The target is a bacterial PIN domain-containing protein.

Target sequence: MRLLLDTPVALWTLTDDPRLSREARDLILDPANEICVSAVTLWEIAIKHGLDRQGMGAMPIGAHEAQVLFSATGYALIPITPEQAVIVETLPRIHADPFDRLLVAQGLTEALVLLTHDAVVASYNTRIIRV

Starting nanobody, numbered sequentially along the chain: QWQLVESGGGLVQAGGSLRLSCTASGFTFSTLVYGWYRQTAGNEREWVAFIDPGGNTEYADSVEGRFTISRDNAKNTVYLQMNSLKPEDTAVYYCAAYEYNERRATATRYWGQGTPVTVSS

Here is the predicted structure of the unmutated complex.
């Protein structure tokens, strides 16, 4: 399978965070799976890191640092396309988070299995695995 | 047992240069990402630079063009050449190694003990 990590799950792999479930670890470790991280995740990190420098956020890692670490882990860094941005309009209006919605759209257009800890994100479709 | 040992810190005047070294042991040196971080009192550690196994480098915006990271696989040593130093570069500088743990599907960051750098005006 080609697995797409949502932003929290991707960050938990960089920090050995105990919130990274055994199910997520087993999927990521399976050699049959290709692990992907979206440009959306890097964009979310960049925005939230900028807010943290203003004393507003909880993103102590910058996007440059994250990009290098994700690449060093062997994850495929994948770009966003105009088609994916447009497809966001067709998604059910379950919640408003633009980063999550764009990740869902990317998973649909590229046949990626999105891994998330968030039950709301997992409710978008049956391909998404809650971990 | 792993070890990261920094050296080369000290007092330098603004506009000057300093070269930091980090010697690694207990790792397979050539396969890891190495980096430099720095920390001022009361703040979190700030990323400065990375170098990957292929020799590709990345820099924080605040140091790009002034600092150069390099590695010598034969000596198991990472360097940070710091040029055009400014008072705001004053910090404790930490070497870091980044190792992917295939049993946990996660990366672990290992820290050196730090070497202080003071840039006076």
């Amino acid at each position: 399978m080609r697995l797409l990590l949502d932003t929290p799950v991707a960050l938990w792999t960089l920090t050995d965070d105990p919130r990274l479930s055994r199910e997520a670890r087993d999927l990521i470790l399976d050699p049959a799976n290709e692990i992907c991280v979206s440009a959306v995740t890097l964009w979310e990190i960049a925005i939230k890191h900028g807010l943290d420098r203003q004393g507003m956020g909880a993103m102590p890692i910058g996007a440059h640092e994250a990009q290098v670490l994700f690449s060093a882990t062997g994850y495929a860094l994948i770009p966003i396309t105009p088609e994916q941005a447009v497809i966001v309009e067709t998604l059910p209006r379950i919640h408003a988070d633009p980063f999550d919605r764009l990740l869902v759209a990317q998973g649909l257009t590229e046949a990626l299995v999105l891994l998330t800890h968030d039950a709301v994100v997992a409710s978008y479709n049956t391909r998404i695995i809650r971990v | 047992q792993w070890q990261l040992v920094e050296s080369g810190g000290g007092l330098v005047q603004a506009g000057g240069s300093l070269r930091l070294s980090c010697t690694a042991s207990g790792f397979t040196f050539s396969t890891l990402v190495y980096g430099w971080y720095r920390q001022t009192a009361g703040n979190e550690r700030e990323w400065v630079a990375f170098i990957d196994p292929g020799g590709n480098t990345e820099y924080a915006d605040s140091v790009e063009g002034r600092f150069t990271i390099s590695r010598d696989n034969a000596k198991n040593t990472v360097y940070l050449q710091m040029n055009s130093l400014k008072p705001e570069d004053t910090a404790v500088y930490y070497c870091a190694a980044y190792e992917y743990n295939e049993r946990r599907a996660t990366a672990t960051r290992y820290w050196g003990q730090g070497t202080p750098v003071t840039v006076s005006s």

All structures and outcomes described here are computed, and none rests on a binding measurement.

The first variant has tyrosine in place of Glu58, in the binder's CDR2, and is predicted to improve binding greatly. The glutamate hydrogen-bonds to the target's His64 and rests against its Val68, whereas the tyrosine keeps only the contact with the valine. An aromatic ring probably covers this nonpolar spot better than a carboxylate, which is costly to withdraw from water. This variant becomes the reference, the best design so far, on which further substitutions are made and judged.

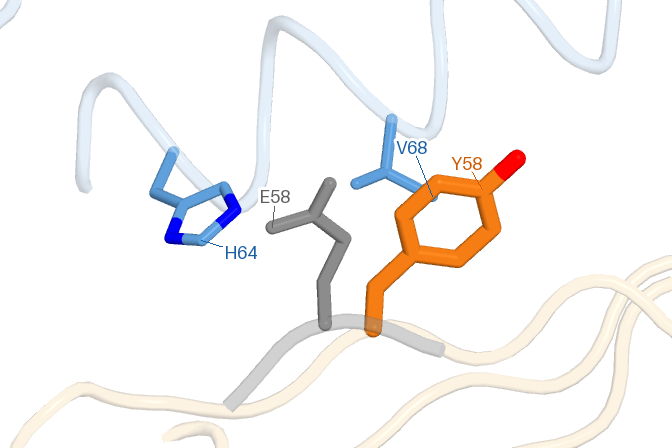
Tyrosine in place of Glu58, with the old side chain in gray, the new one in orange and the target's His64 and Val68 in blue. Only one of the repeated predictions is pictured each time, with dashes for its possible hydrogen bonds; some don't hold up in repeat predictions, and the text doesn't count them.

With methionine in place of Phe50, also in CDR2, the predicted effect is neutral. Both side chains lie against Glu65, Val68 and Leu69 on a target helix. A large, flexible hydrophobic residue can apparently do the work of the ring here, but it offers no advantage, and Phe50 stays.

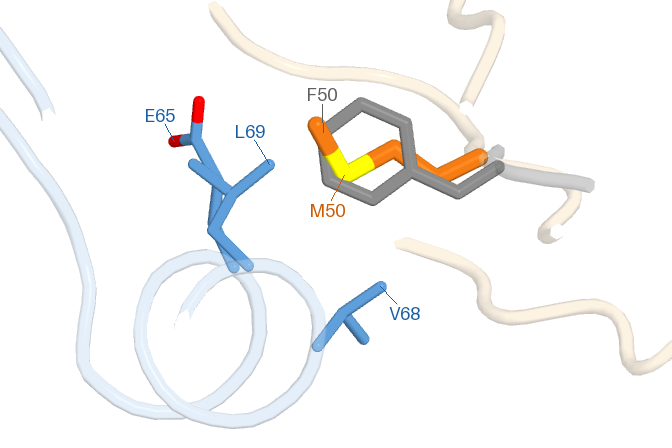
Methionine in place of Phe50, beside the target's Glu65, Val68 and Leu69.

A variant with leucine in place of Arg104, in CDR3, is inferior by the score. The arginine forms a salt bridge with the target's Asp16 and a backbone hydrogen bond to its Arg25, although the two arginines bring like charges together. Leucine removes the repulsion along with both bonds, and meets the target's Leu29 instead. The binder also shifts: its Tyr98 and Ala105 gain contacts, while its Tyr37, Trp47 and Phe50 lose some. The lost salt bridge is a plausible cause, though the movement may contribute.

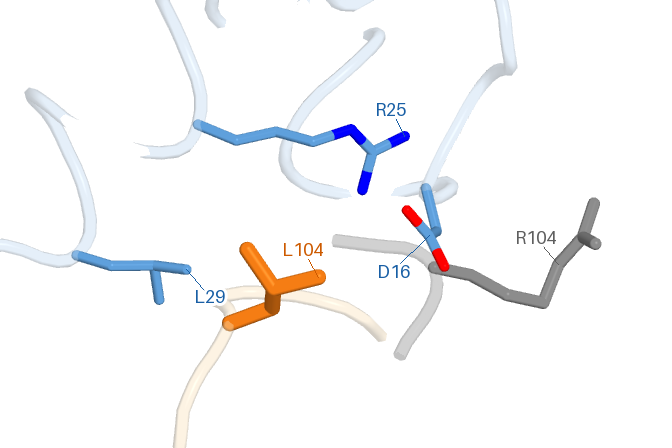
Leucine in place of Arg104, with the old binder laid onto the new pose near the target's Asp16, Arg25 and Leu29.

Phenylalanine in place of Arg103, the preceding CDR3 residue, is predicted to impair binding. Old and new side chains alike only graze the target's Leu29, so the contacts do not explain the loss. The reference keeps its arginine.

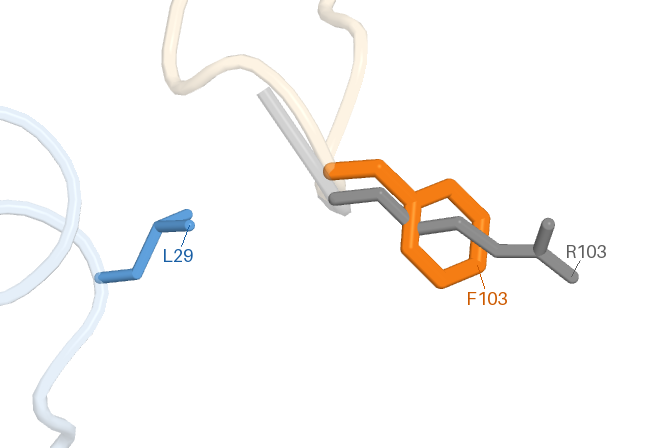
Phenylalanine in place of Arg103, near the target's Leu29.

Serine in place of Thr106, in CDR3, leaves predicted binding about the same. Like threonine, it sits against the target's Thr13 and Asp16 and hydrogen-bonds to the aspartate, and it adds a hydrogen bond to the target's Arg25. The hydroxyl common to both residues seems to matter more than the threonine's methyl group. The substitution is not carried forward.

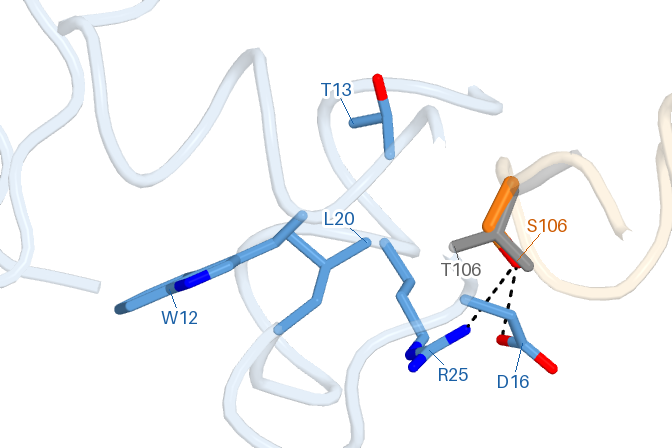
Serine in place of Thr106, among the target's Trp12, Thr13, Asp16, Leu20 and Arg25.

For glutamate in place of Arg103, the predicted effect is neutral. Contact with the target's Leu29 remains marginal. Tolerance of a full charge reversal suggests that this CDR3 position has no important electrostatic role, and the reference is unchanged.

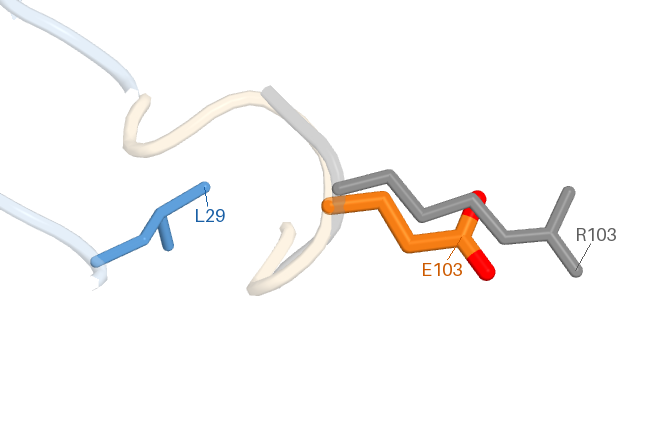
Glutamate in place of Arg103, shown with the target's Leu29.

Glutamate in place of Ala105, in CDR3, has a strongly negative predicted effect. The alanine's methyl group nestles against Arg25, Ile28 and Leu29 of a target helix, and with glutamate the binder can no longer be placed reliably. The nearby arginine might seem a good partner for an acid, but the long side chain probably does not fit the space.

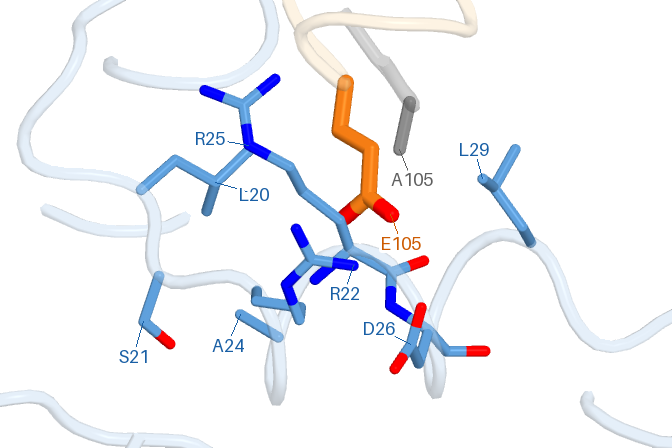
Glutamate in place of Ala105, with the variant laid onto the earlier design's pose near target residues including Arg22, Arg25 and Leu29.

Tyrosine in place of Arg104 makes the binder inferior by the score. The backbone hydrogen bond to the target's Arg25 survives, and the binder's Tyr98 gains a hydrogen bond to the target's Glu65, but the salt bridge to the target's Asp16 disappears. Taken with the leucine variant, this suggests that the ion pair is worth more than relief from the neighboring positive charge. Arg104 is retained.

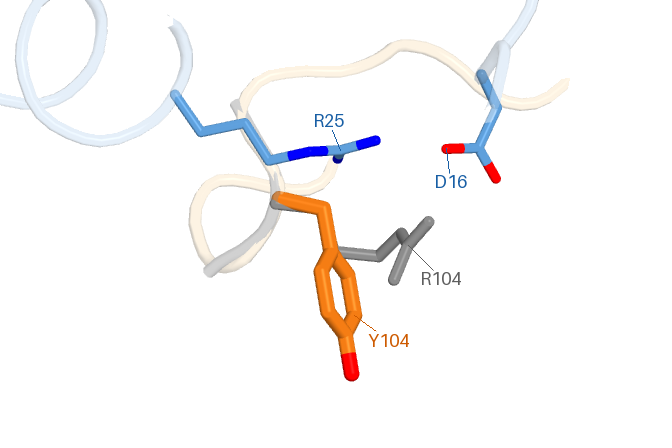
Tyrosine in place of Arg104, beside the target's Asp16 and Arg25.

Leucine in place of Ala105 is predicted to impair binding severely. Where alanine fits against the target's Arg25, Ile28 and Leu29, leucine yields no dependable model of the complex. Its hydrophobic character should suit the last two of these, so bulk is the likelier problem, as with glutamate.

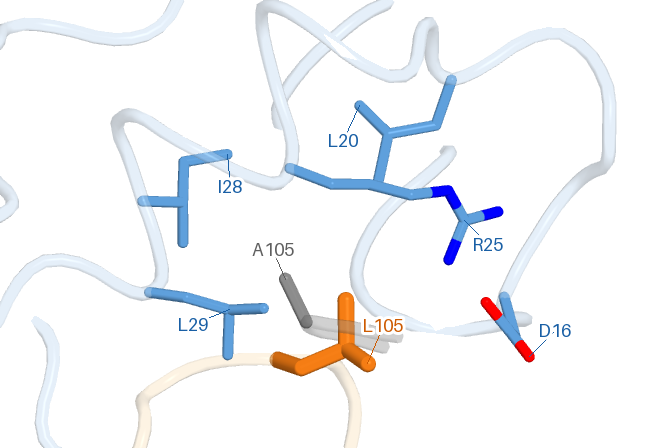
Leucine in place of Ala105, among the target's Asp16, Leu20, Arg25, Ile28 and Leu29.

The next variant combines proline in place of Tyr98 with phenylalanine in place of Ala105, both in CDR3, and is far inferior by the score. In the reference, Tyr98 touches the target's Leu14 and Leu69 and hydrogen-bonds to the Leu14 backbone, while Ala105 occupies its close-fitting site. The variant has no well-defined binding mode. Proline removes the aromatic side chain and constrains the backbone, and phenylalanine may crowd the target, but their effects cannot be separated. Neither is kept.

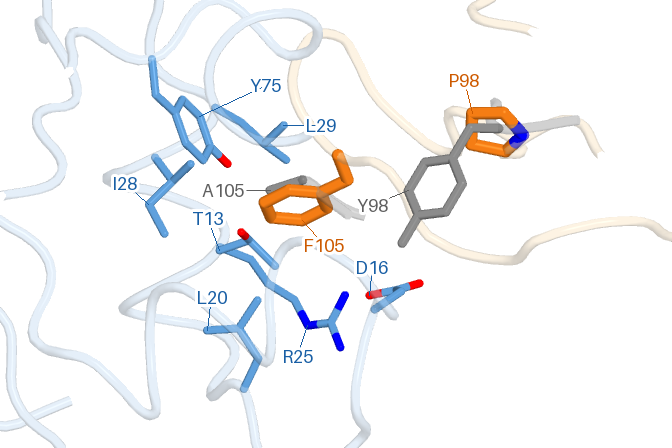
Phenylalanine in place of Ala105 and proline in place of Tyr98, with target residues including Thr13, Arg25, Ile28, Leu29 and Tyr75.

Histidine in place of Tyr59, in CDR2, makes no appreciable difference to predicted binding. Either residue has only glancing contact with the target's His64, consistent with a peripheral position. A hydrogen bond appears between the binder's Tyr98 and the target's Glu65 without evident benefit, and Tyr59 stays.

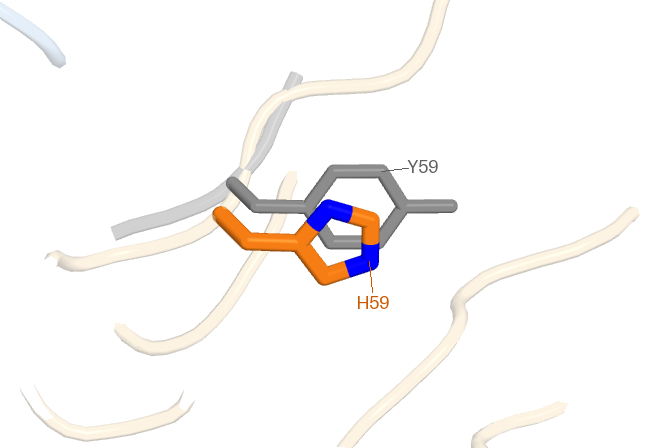
Histidine in place of Tyr59, with no target residue close enough to be drawn.

With tryptophan in place of Arg104 and valine in place of Arg109, the predicted effect is strongly negative. In the reference these CDR3 arginines form salt bridges with the target's Asp16 and Glu65, respectively. Neither replacement can form an ion pair, and the binder's placement becomes uncertain. The loss of both charges is a reasonable explanation, but this variant cannot show how much each substitution costs.

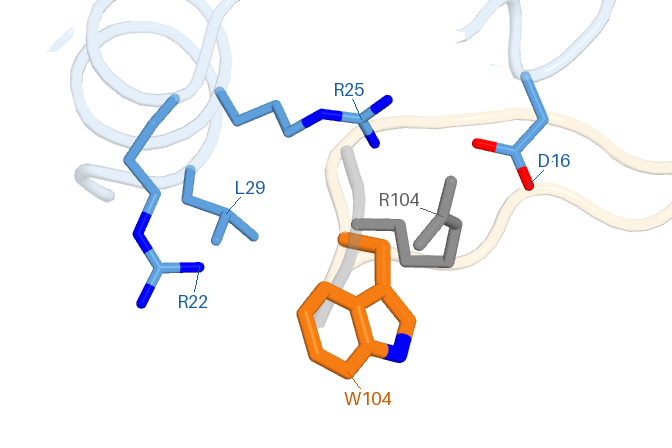
Tryptophan in place of Arg104, near the target's Asp16, Arg22, Arg25 and Leu29.

Leucine in place of Ala107, in CDR3, gives a variant that is far superior by the score. Alanine makes backbone-to-backbone hydrogen bonds with the target's Thr13 and Asp16 and touches its Leu14. Leucine keeps the Thr13 bond and the Leu14 contact, loses the Asp16 bond, and reaches across to the target's Leu69, Ala72 and Thr73. It appears to fill a largely nonpolar hollow that a methyl group leaves vacant. Elsewhere, the binder's Tyr100 and the backbone of its Ala105 gain hydrogen bonds to the target's Tyr75, while its Arg109 loses the salt bridge to the target's Glu65. This variant, carrying Tyr58 and Leu107, becomes the reference.

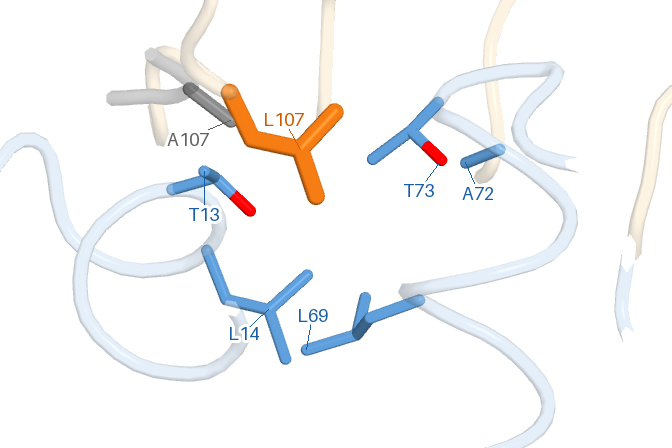
Leucine in place of Ala107, among the target's Thr13, Leu14, Leu69, Ala72 and Thr73.

A variant with methionine in place of Arg103 is about level with this reference by the score. Methionine, like arginine, merely brushes the target's Leu29, so its hydrophobic side chain presumably finds little to cover. It is not adopted.

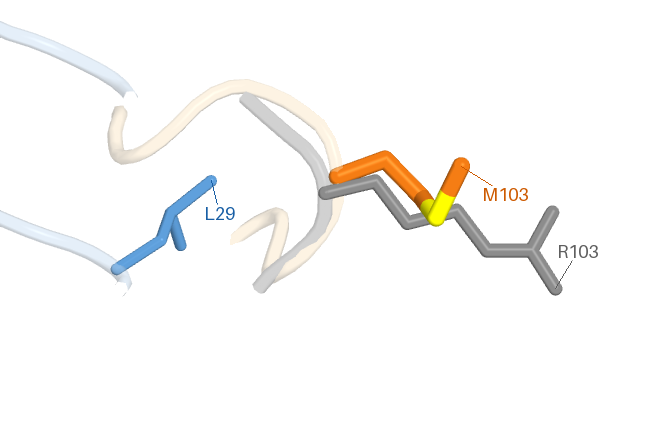
Methionine in place of Arg103, beside the target's Leu29.

Isoleucine in place of Val33, in CDR1, together with aspartate in place of Ala105, is predicted to improve binding. Isoleucine meets the target's Ala72 just as valine does. Aspartate keeps the contact with the target's Ile28 and the backbone hydrogen bond to its Tyr75, but no longer lies against its Arg25 and Leu29. The binder's Leu107 gains a backbone bond to the target's Asp16, and Arg109 settles against the target's Thr15. In exchange, the binder's Tyr100 parts from Tyr75, and its Arg104 loses the backbone bond to Arg25. Aspartate may be tolerated because it is smaller than glutamate or leucine, or because Leu107 has altered its surroundings. Neither substitution can be credited alone, and both pass into the reference.

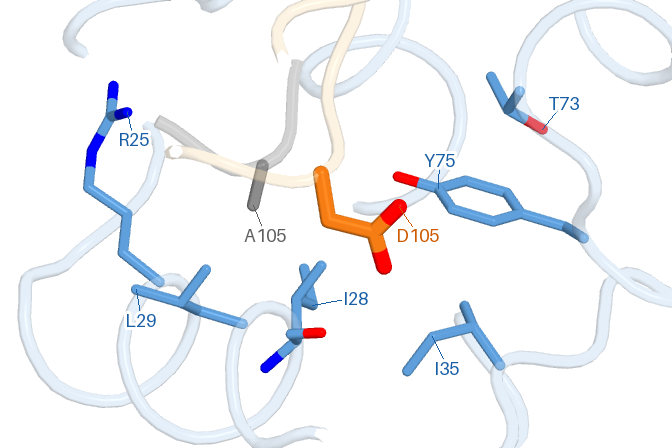
Aspartate in place of Ala105, among the target's Arg25, Ile28, Leu29, Ile35, Thr73 and Tyr75.

Threonine in place of Phe50 is predicted to impair binding greatly. The CDR2 phenylalanine spans the target's Glu65, Val68 and Leu69, and with threonine no trustworthy arrangement of the two proteins emerges. Since methionine is tolerated in an earlier reference, threonine is probably too short and too polar to cover this face of the helix. Phe50 remains.

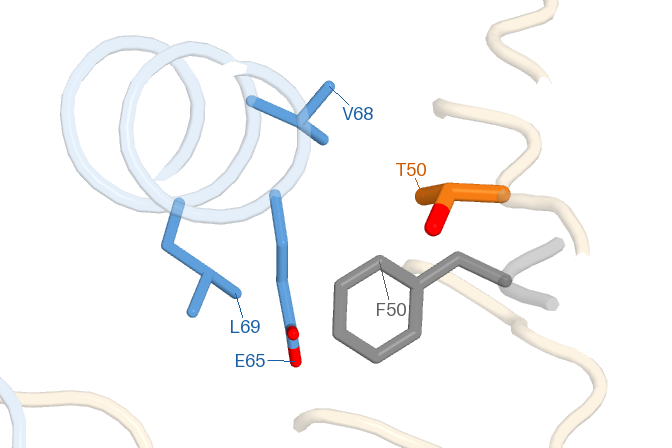
Threonine in place of Phe50, shown with the target's Glu65, Val68 and Leu69.

The best design overall carries Ile33, Tyr58, Asp105 and Leu107. It is far superior to the starting nanobody by the score, and its interface is predicted with confidence.

Final sequence: QWQLVESGGGLVQAGGSLRLSCTASGFTFSTLIYGWYRQTAGNEREWVAFIDPGGNTYYADSVEGRFTISRDNAKNTVYLQMNSLKPEDTAVYYCAAYEYNERRDTLTRYWGQGTPVTVSS

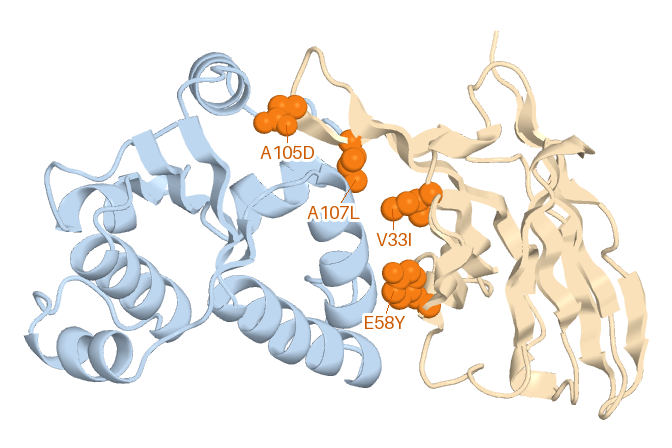
The whole final complex, with the target in pale blue, the binder in pale orange and the side chains that differ from the start as orange spheres.

The predictions favor a binder that covers the target's helical surface from His64 to Thr73 with large hydrophobic or aromatic side chains. The clearest gains come from tyrosine at binder position 58, over the target's Val68, and leucine at 107, between that helix and the target's Leu14. Position 50 calls for a sizeable nonpolar residue such as phenylalanine or methionine. The binder's Ile33, Tyr37, Trp47, Tyr98 and Tyr100 complete this surface, although none is tested alone.

Around the target's Thr13 and Asp16, the predictions favor polar recognition by CDR3: arginine at 104 for the salt bridge, threonine or serine at 106, and backbone hydrogen bonds from 107. Position 105 is best kept small, as alanine or, in the company of Ile33 and Leu107, as aspartate. Positions 59 and 103 offer no gain among the residues tried. The choices to avoid are long or bulky side chains at 105, uncharged replacements at 104, phenylalanine at 103 and a short polar residue at 50.